Mutations in a minibinder against a carrier domain-containing protein

The target was a carrier domain-containing protein from Actinomycetes.

Target sequence: MDTANAPVPESHDELIEQLRQYLSSITSTELGPDDDYFTLGLVSSLRALEIVTYIEGSHDVVVEVEDLDLDNFRTAARVAGFIRRKRGEQLRATDGASP

Starting binder sequence: SMSPKEQYEFAKALIKELEKMIKENKKEVKKEAGKGGEKEADAPMKLRLSKTLKEEAEAVKDALEKYPNLSRKVLRELLIVLIFTYLLIENMKQ

Folding the sequences together gives this model.
């Protein structure tokens, strides 16, 4: 279990900023929270796989095939919204489990 | 969520559609390049993406044909890569 990862975001704005920093790093480009790095041509499909894998590992969500839509991933702000939405869905799906 | 059989059939259908799109994108890129390079940034990028999509589609087809017991993790990764390449090309049509 690795506890040396980046701090867990406490708010939506902190989540957006964490994702903005990550996405800026993976694209080698300074991005704002609403910069569409797919339309800017900054992300290959392999980088997109890296982004999905990072989201699942760092934010404990499952990205399903039905979730693969640019509108979910094209900006840091949209990725933050997607993560929050998936966490909400997973909480409803695990009704009897209380960690 | 989809069963393993449904995921496999979805992957096959997606591969068929992506191969059609690769063919169309190659035609479009060649037509734009024949204009003397007026849209230099778009034409070379579309060509690179179309080549990448073709290579990825061929890799998925090979994996599905050669490995009938392909692990769900590997299939999922291949599908993610394929789907995003397709989405990138579609986004450029906007």
């Amino acid at each position: 279990m690795d506890t040396a990862n980046a701090p867990v975001p406490e708010s939506h704005d902190e989540l957006i900023e964490q994702l903005r920093q990550y996405l800026s790093s993976i694209t080698s480009t300074e991005l704002g929270p609403d910069d569409d790095y797919f339309t800017l041509g900054l992300v290959s499909s392999l980088r997109a796989l890296e982004i999905v894998t990072y989201i699942e590992g760092s934010h404990d969500v499952v990205v399903e095939v039905e979730d693969l839509d640019l509108d979910n991933f094209r900006t840091a702000a949209r990725v933050a919204g997607f993560i929050r939405r998936k966490r909400g869905e997973q909480l409803r799906a695990t009704d009897g489990a209380s960690p | 969520s989809m069963s393993p059989k449904e995921q496999y059939e979805f992957a096959k259908a997606l591969i068929k559609e992506l191969e059609k799109m690769i063919k169309e994108n190659k035609k479009e890129v060649k037509k734009e390049a024949g204009k003397g390079g007026e849209k230099e940034a778009d034409a070379p990028m579309k060509l690179r993406l179309s080549k990448t999509l073709k290579e990825e589609a061929e890799a998925v087809k090979d994996a599905l044909e050669k490995y009938p017991n392909l692990s769900r993790k590997v299939l999922r990764e291949l599908l993610i890569v394929l789907i995003f390449t397709y989405l990138l090309i579609e986004n450029m049509k906007q």

All structures were predicted, and all changes in binding were computed from them rather than measured.

Design 1. The starting binder, the first baseline, was mutated from F to V at position 84 in helix 3, where the ring lay among target F38, S45, A48, V52, L68, L70 and F73. The mutation was computed to be unfavorable and was dropped. No reliable binding arrangement emerged; valine was probably too small to fill this largely hydrophobic pocket.

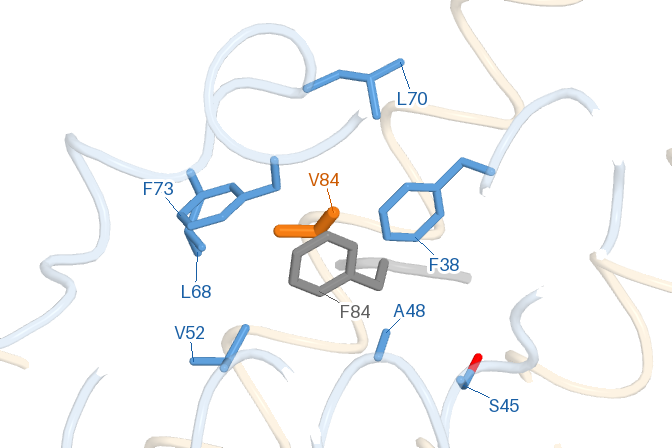
F to V at position 84, with the old side chain gray, the new one orange, and target F38, S45, A48, V52, L68, L70 and F73 blue. Only one of the repeated predictions is pictured each time, with dashes for its possible hydrogen bonds; a bond that most other predictions lack is treated as absent in the text.

Design 2. F to L at position 10 and K to E at position 30 changed helix 1 residues that lacked consistent target contacts. The pair was computed to be strongly favorable and became the baseline. Neither new residue engaged the target, but in helix 2, binder L49 now met target S44, and binder L53 met target S44 and S45. Binder L87 lost target D69. The benefit was probably indirect, perhaps through altered seating of helix 2.

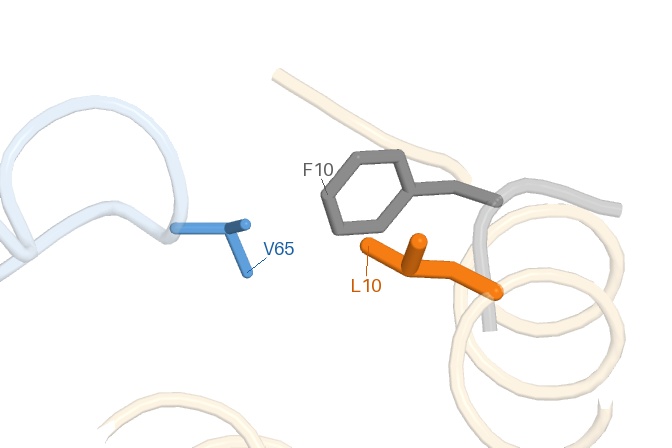
F to L at position 10, with target V65.

Design 3. N to L at position 91 replaced a helix 3 residue that hydrogen-bonded to target T39 and R74 and touched target L70. Computed to be favorable, it joined the helix 1 mutations in the baseline. The leucine rested against target F38 and L70, suggesting that covering this hydrophobic patch was worth more than the lost hydrogen bonds.

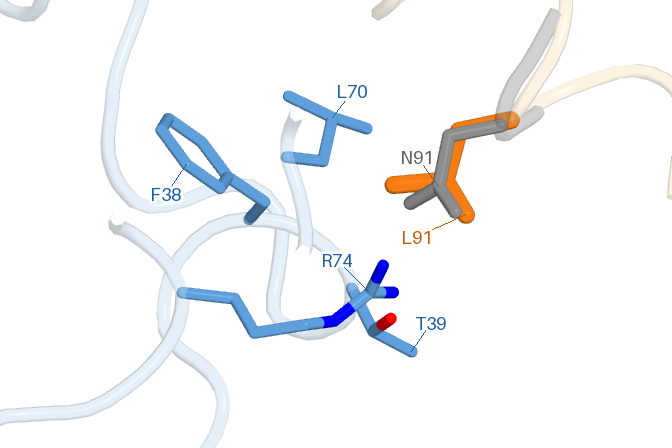
N to L at position 91, with target F38, T39, L70 and R74.

Design 4. V to I at position 81 in helix 3 accompanied L to N at position 91. The valine had touched target L49, and the leucine target F38 and L70. This combination was computed to be unfavorable and was discarded. Isoleucine kept the valine's contact, asparagine regained its hydrogen bonds, and binder L88 added target S45 and L70. Undoing design 3 was the likely cost.

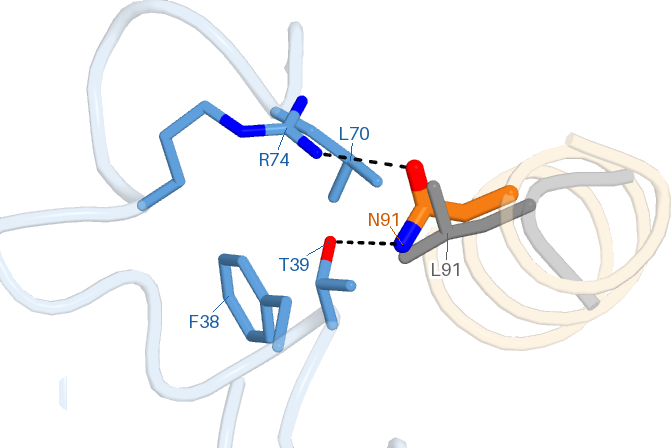
L to N at position 91, with target F38, T39, L70 and R74.

Design 5. L to K at position 88 altered a helix 3 residue lying against target F38 and S44. The effect was computed to be strongly unfavorable, so the baseline stood. Lysine still touched target F38 and hydrogen-bonded to the target V43 backbone, but binder M45, L49 and L53 lost contacts with the loop containing target G41 and S44. A charge was probably costly to bury here.

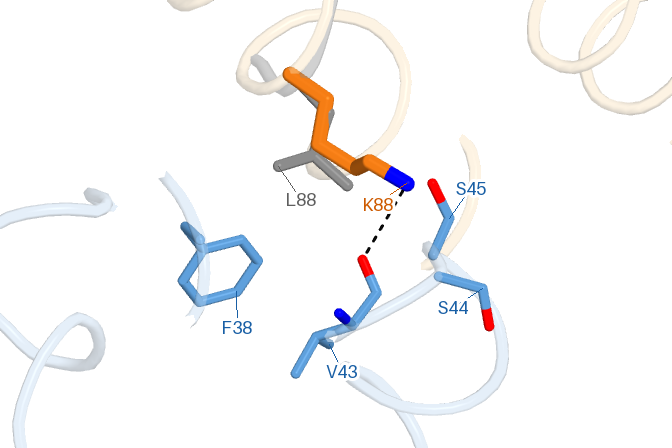
L to K at position 88, with target F38, V43, S44 and S45.

Design 6. M to W at position 45 in helix 2 was paired with F to M at position 84. Binder M45 had touched target L40 and G41, while binder F84 filled the hydrophobic pocket. The design, computed to be strongly unfavorable, was set aside. Tryptophan retained only target G41, and the new methionine lost target V52, L68, L70 and F73. An underfilled pocket was a plausible cause, although either mutation could have contributed.

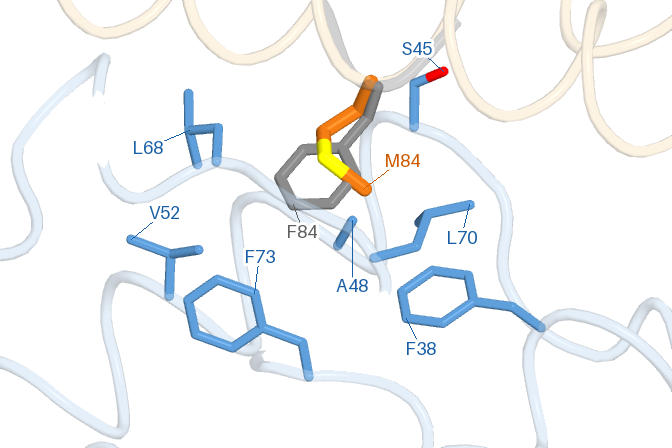
F to M at position 84, with target F38, S45, A48, V52, L68, L70 and F73.

Design 7. L to F at position 87 enlarged a helix 3 residue that contacted target L70. It was computed to be strongly unfavorable and was not kept. The ring reached target L68, D69 and L70, and binder M2 met target V65, but binder L53 lost target S44 and S45. The extra bulk may have tilted helix 2 away from the target.

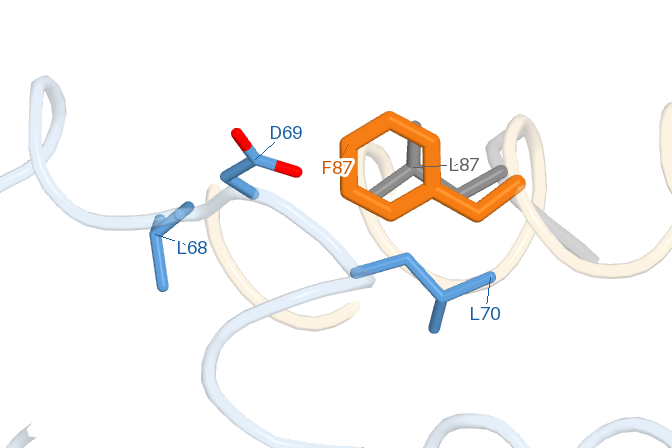
L to F at position 87, with target L68, D69 and L70.

Design 8. E to K at position 30 and M to L at position 92, in helix 3, involved residues without persistent target contacts. Together they were computed to be roughly neutral, leaving the baseline unchanged. Both stayed off the interface, while binder E56 gained packing against target S45. Tolerance of this reversal hinted, without proving, that position 10 mattered more in design 2.

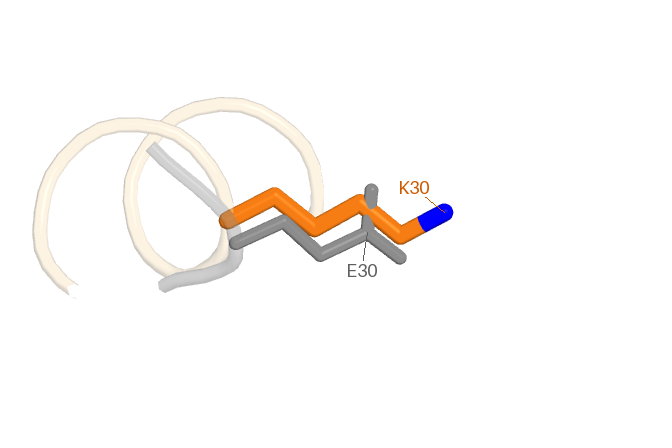
E to K at position 30, with no target residue near enough to draw.

Design 9. Helix 2 received D to E at position 42 and L to S at position 49. Only the leucine had a regular partner, target S44. The result was computed to be strongly unfavorable, and both mutations were dropped. Neither new residue held a contact, and binder M45 and L53 also lost contacts. Serine was possibly too small to support this edge of the interface.

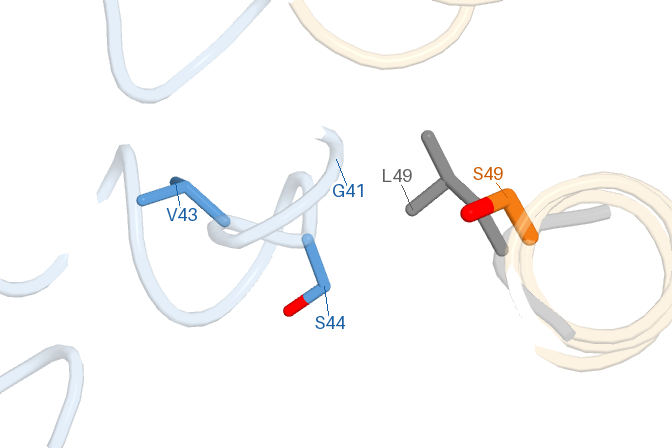
L to S at position 49, with target G41, V43 and S44.

Design 10. L to Y at position 49 and V to M at position 81 replaced residues touching target S44 and target L49, respectively. Predicted binding was about the same, and the baseline remained. Tyrosine lay against target G41 and V43 and hydrogen-bonded to the backbone of target F38 and V43, while methionine added target S45 and L46. These extra contacts brought no evident gain, but both sites appeared to accept larger side chains.

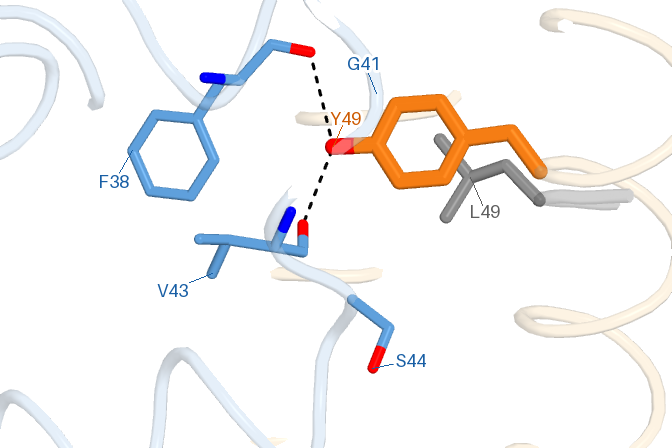
L to Y at position 49, with target F38, G41, V43 and S44.

Design 11. M to H at position 45 came with E to D at position 77 in helix 3. Methionine had contacted target L40 and G41, and glutamate target L49. The pair was computed to be unfavorable and was rejected. Aspartate preserved its contact, whereas histidine lost target L40, so reduced hydrophobic packing was one possible explanation.

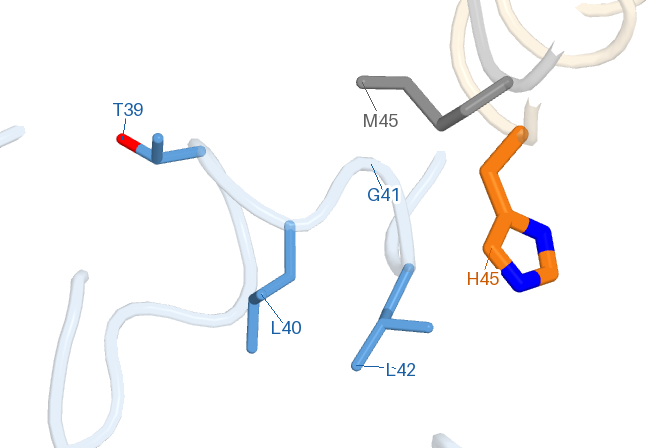
M to H at position 45, with target T39, L40, G41 and L42.

Design 12. Helix 3 received R to Y at position 76 and I to F at position 83. Arginine had formed a salt bridge with target E56 and a hydrogen bond to the target V63 backbone; isoleucine had touched target L68. Computed to be strongly unfavorable, the design was dropped. Its placement on the target was uncertain. Loss of the charge, crowding by the rings, or both may have been responsible.

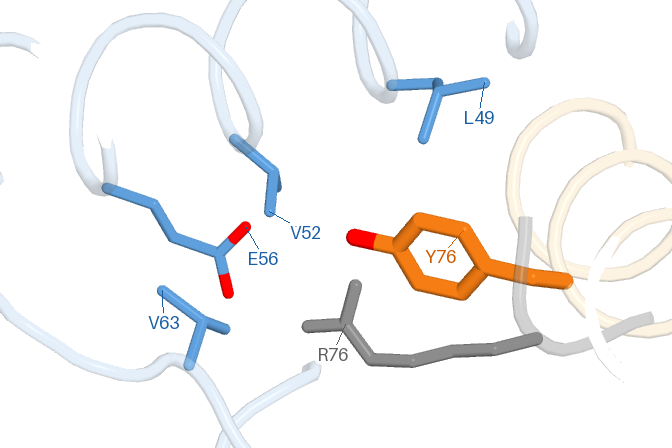
R to Y at position 76, with the variant overlaid on the earlier design's pose beside target L49, V52, E56 and V63.

Design 13. L to K at position 53 and E to K at position 56 altered helix 2. Leucine had rested on target S44 and S45. Glutamate had touched target L46 and hydrogen-bonded to target S44 and the backbone of target S45 and L46. The change was computed to be strongly unfavorable and was not retained. Neither lysine held a contact, and helix 1 of the binder met target V65 instead. Backbone amides at the start of a helix generally suit an acidic partner, which may explain the shift.

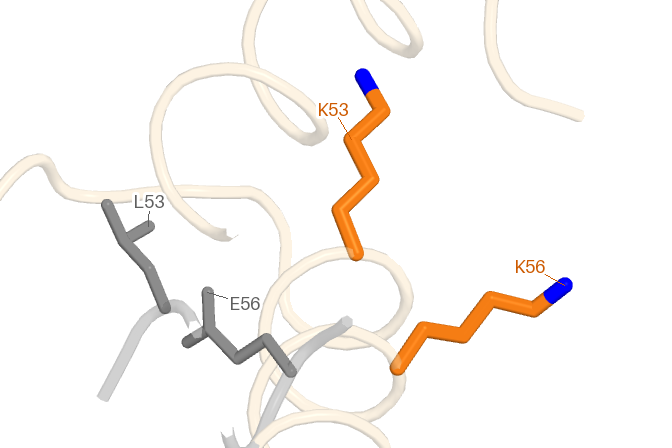
E to K at position 56 and L to K at position 53, with the old binder overlaid on the new pose and no target residue near enough to draw.

Design 14. V to T at position 81 introduced a hydroxyl where valine had touched target L49. This was computed to be essentially neutral, and the baseline kept valine. Threonine contacted target S45 and L46 instead, its similar size probably making the exchange easy.

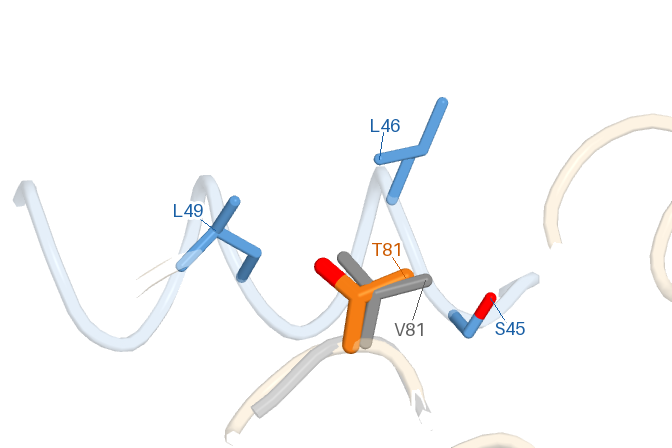
V to T at position 81, with target S45, L46 and L49.

Design 15. L to W at position 53 was combined with L to D at position 91. The first leucine had contacted target S44 and S45, the second target F38 and L70. The outcome was computed to be strongly unfavorable, and the baseline stood. Tryptophan found no lasting partner, while aspartate kept target L70 and formed a salt bridge with target R74 but lost target F38. The salt bridge apparently could not offset the packing lost across both sites.

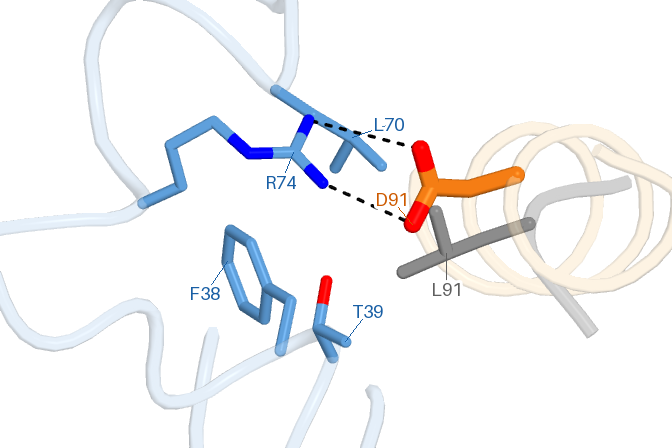
L to D at position 91, with target F38, T39, L70 and R74.

Design 16. E to D at position 56 shortened the residue hydrogen-bonded to target S44, S45 and L46, while L to E at position 91 replaced the leucine against target F38 and L70. This pair was computed to be strongly unfavorable and was discarded. No dependable complex was predicted. Aspartate may have fallen short of its partners, and glutamate may have suited the hydrophobic patch poorly.

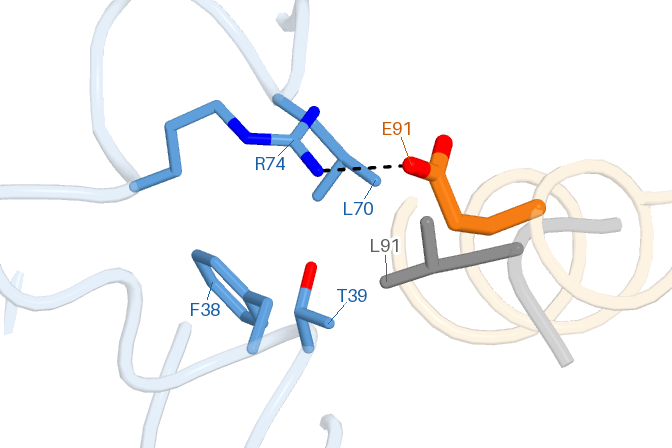
L to E at position 91, with target F38, T39, L70 and R74.

Design 17. Q to K at position 7, a helix 1 site off the interface, accompanied L to Q at position 87, which had touched target L70. With little change in computed binding, neither was adopted. The new glutamine contacted target D69 and L70 and hydrogen-bonded to the backbone of target L68 and L70, perhaps compensating for its lower hydrophobicity.

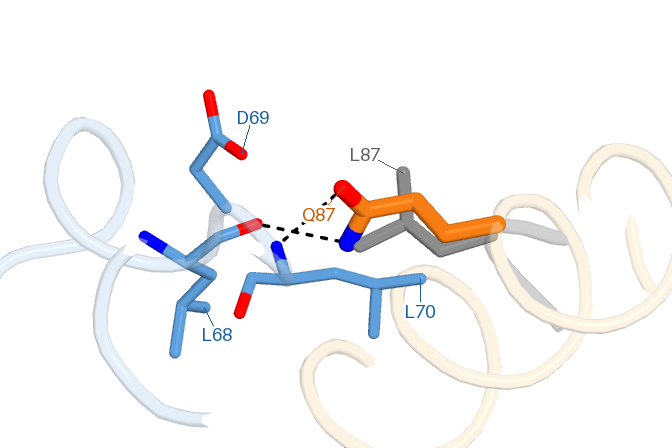
L to Q at position 87, with target L68, D69 and L70.

Design 18. R to K at position 76 replaced the arginine that engaged target E56 and the target V63 backbone. The mutation was computed to be about neutral and was not carried forward. Lysine kept the backbone hydrogen bond but not the salt bridge, suggesting that the bridge itself was dispensable.

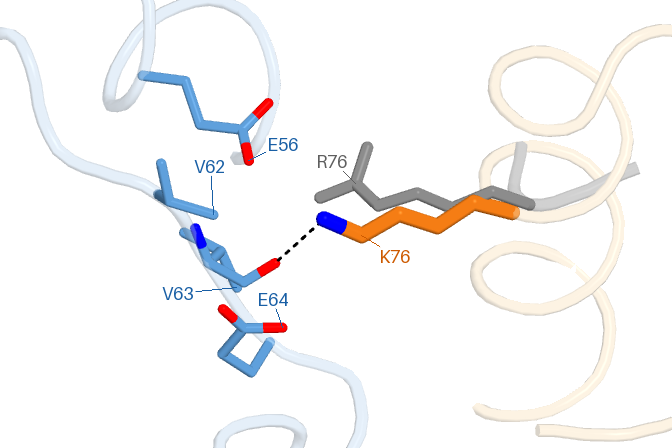
R to K at position 76, with target E56, V62, V63 and E64.

The best overall was design 3, carrying F to L at position 10, K to E at position 30 and N to L at position 91. Its predicted binding was far more favorable than that of the starting binder, and its interface was modelled with confidence.

Final binder sequence: SMSPKEQYELAKALIKELEKMIKENKKEVEKEAGKGGEKEADAPMKLRLSKTLKEEAEAVKDALEKYPNLSRKVLRELLIVLIFTYLLIELMKQ

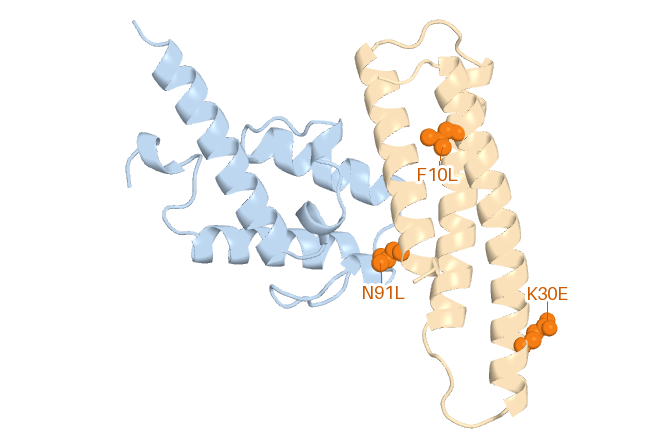
The final complex, with the target pale blue, the binder pale orange and side chains differing from the start as orange spheres.

The predictions favored a hydrophobic face on binder helix 3, with phenylalanine at position 84 filling the target pocket and leucines at 88 and 91 covering target F38. At its edge, arginine or lysine at 76 reached the target V63 backbone. On binder helix 2, they favored methionine at 45, leucine or tyrosine at 49, leucine at 53 and glutamate at 56, together following the target from around L40 to L46, although this evidence came from paired mutations. Binder position 81 tolerated threonine or methionine, and 87 tolerated glutamine. The predictions disfavored a smaller residue at 84, phenylalanine at 87, lysine at 88, and designs with polar or acidic residues at 91. New contacts elsewhere did not rescue designs in which helix 2 lost its hold around target S44.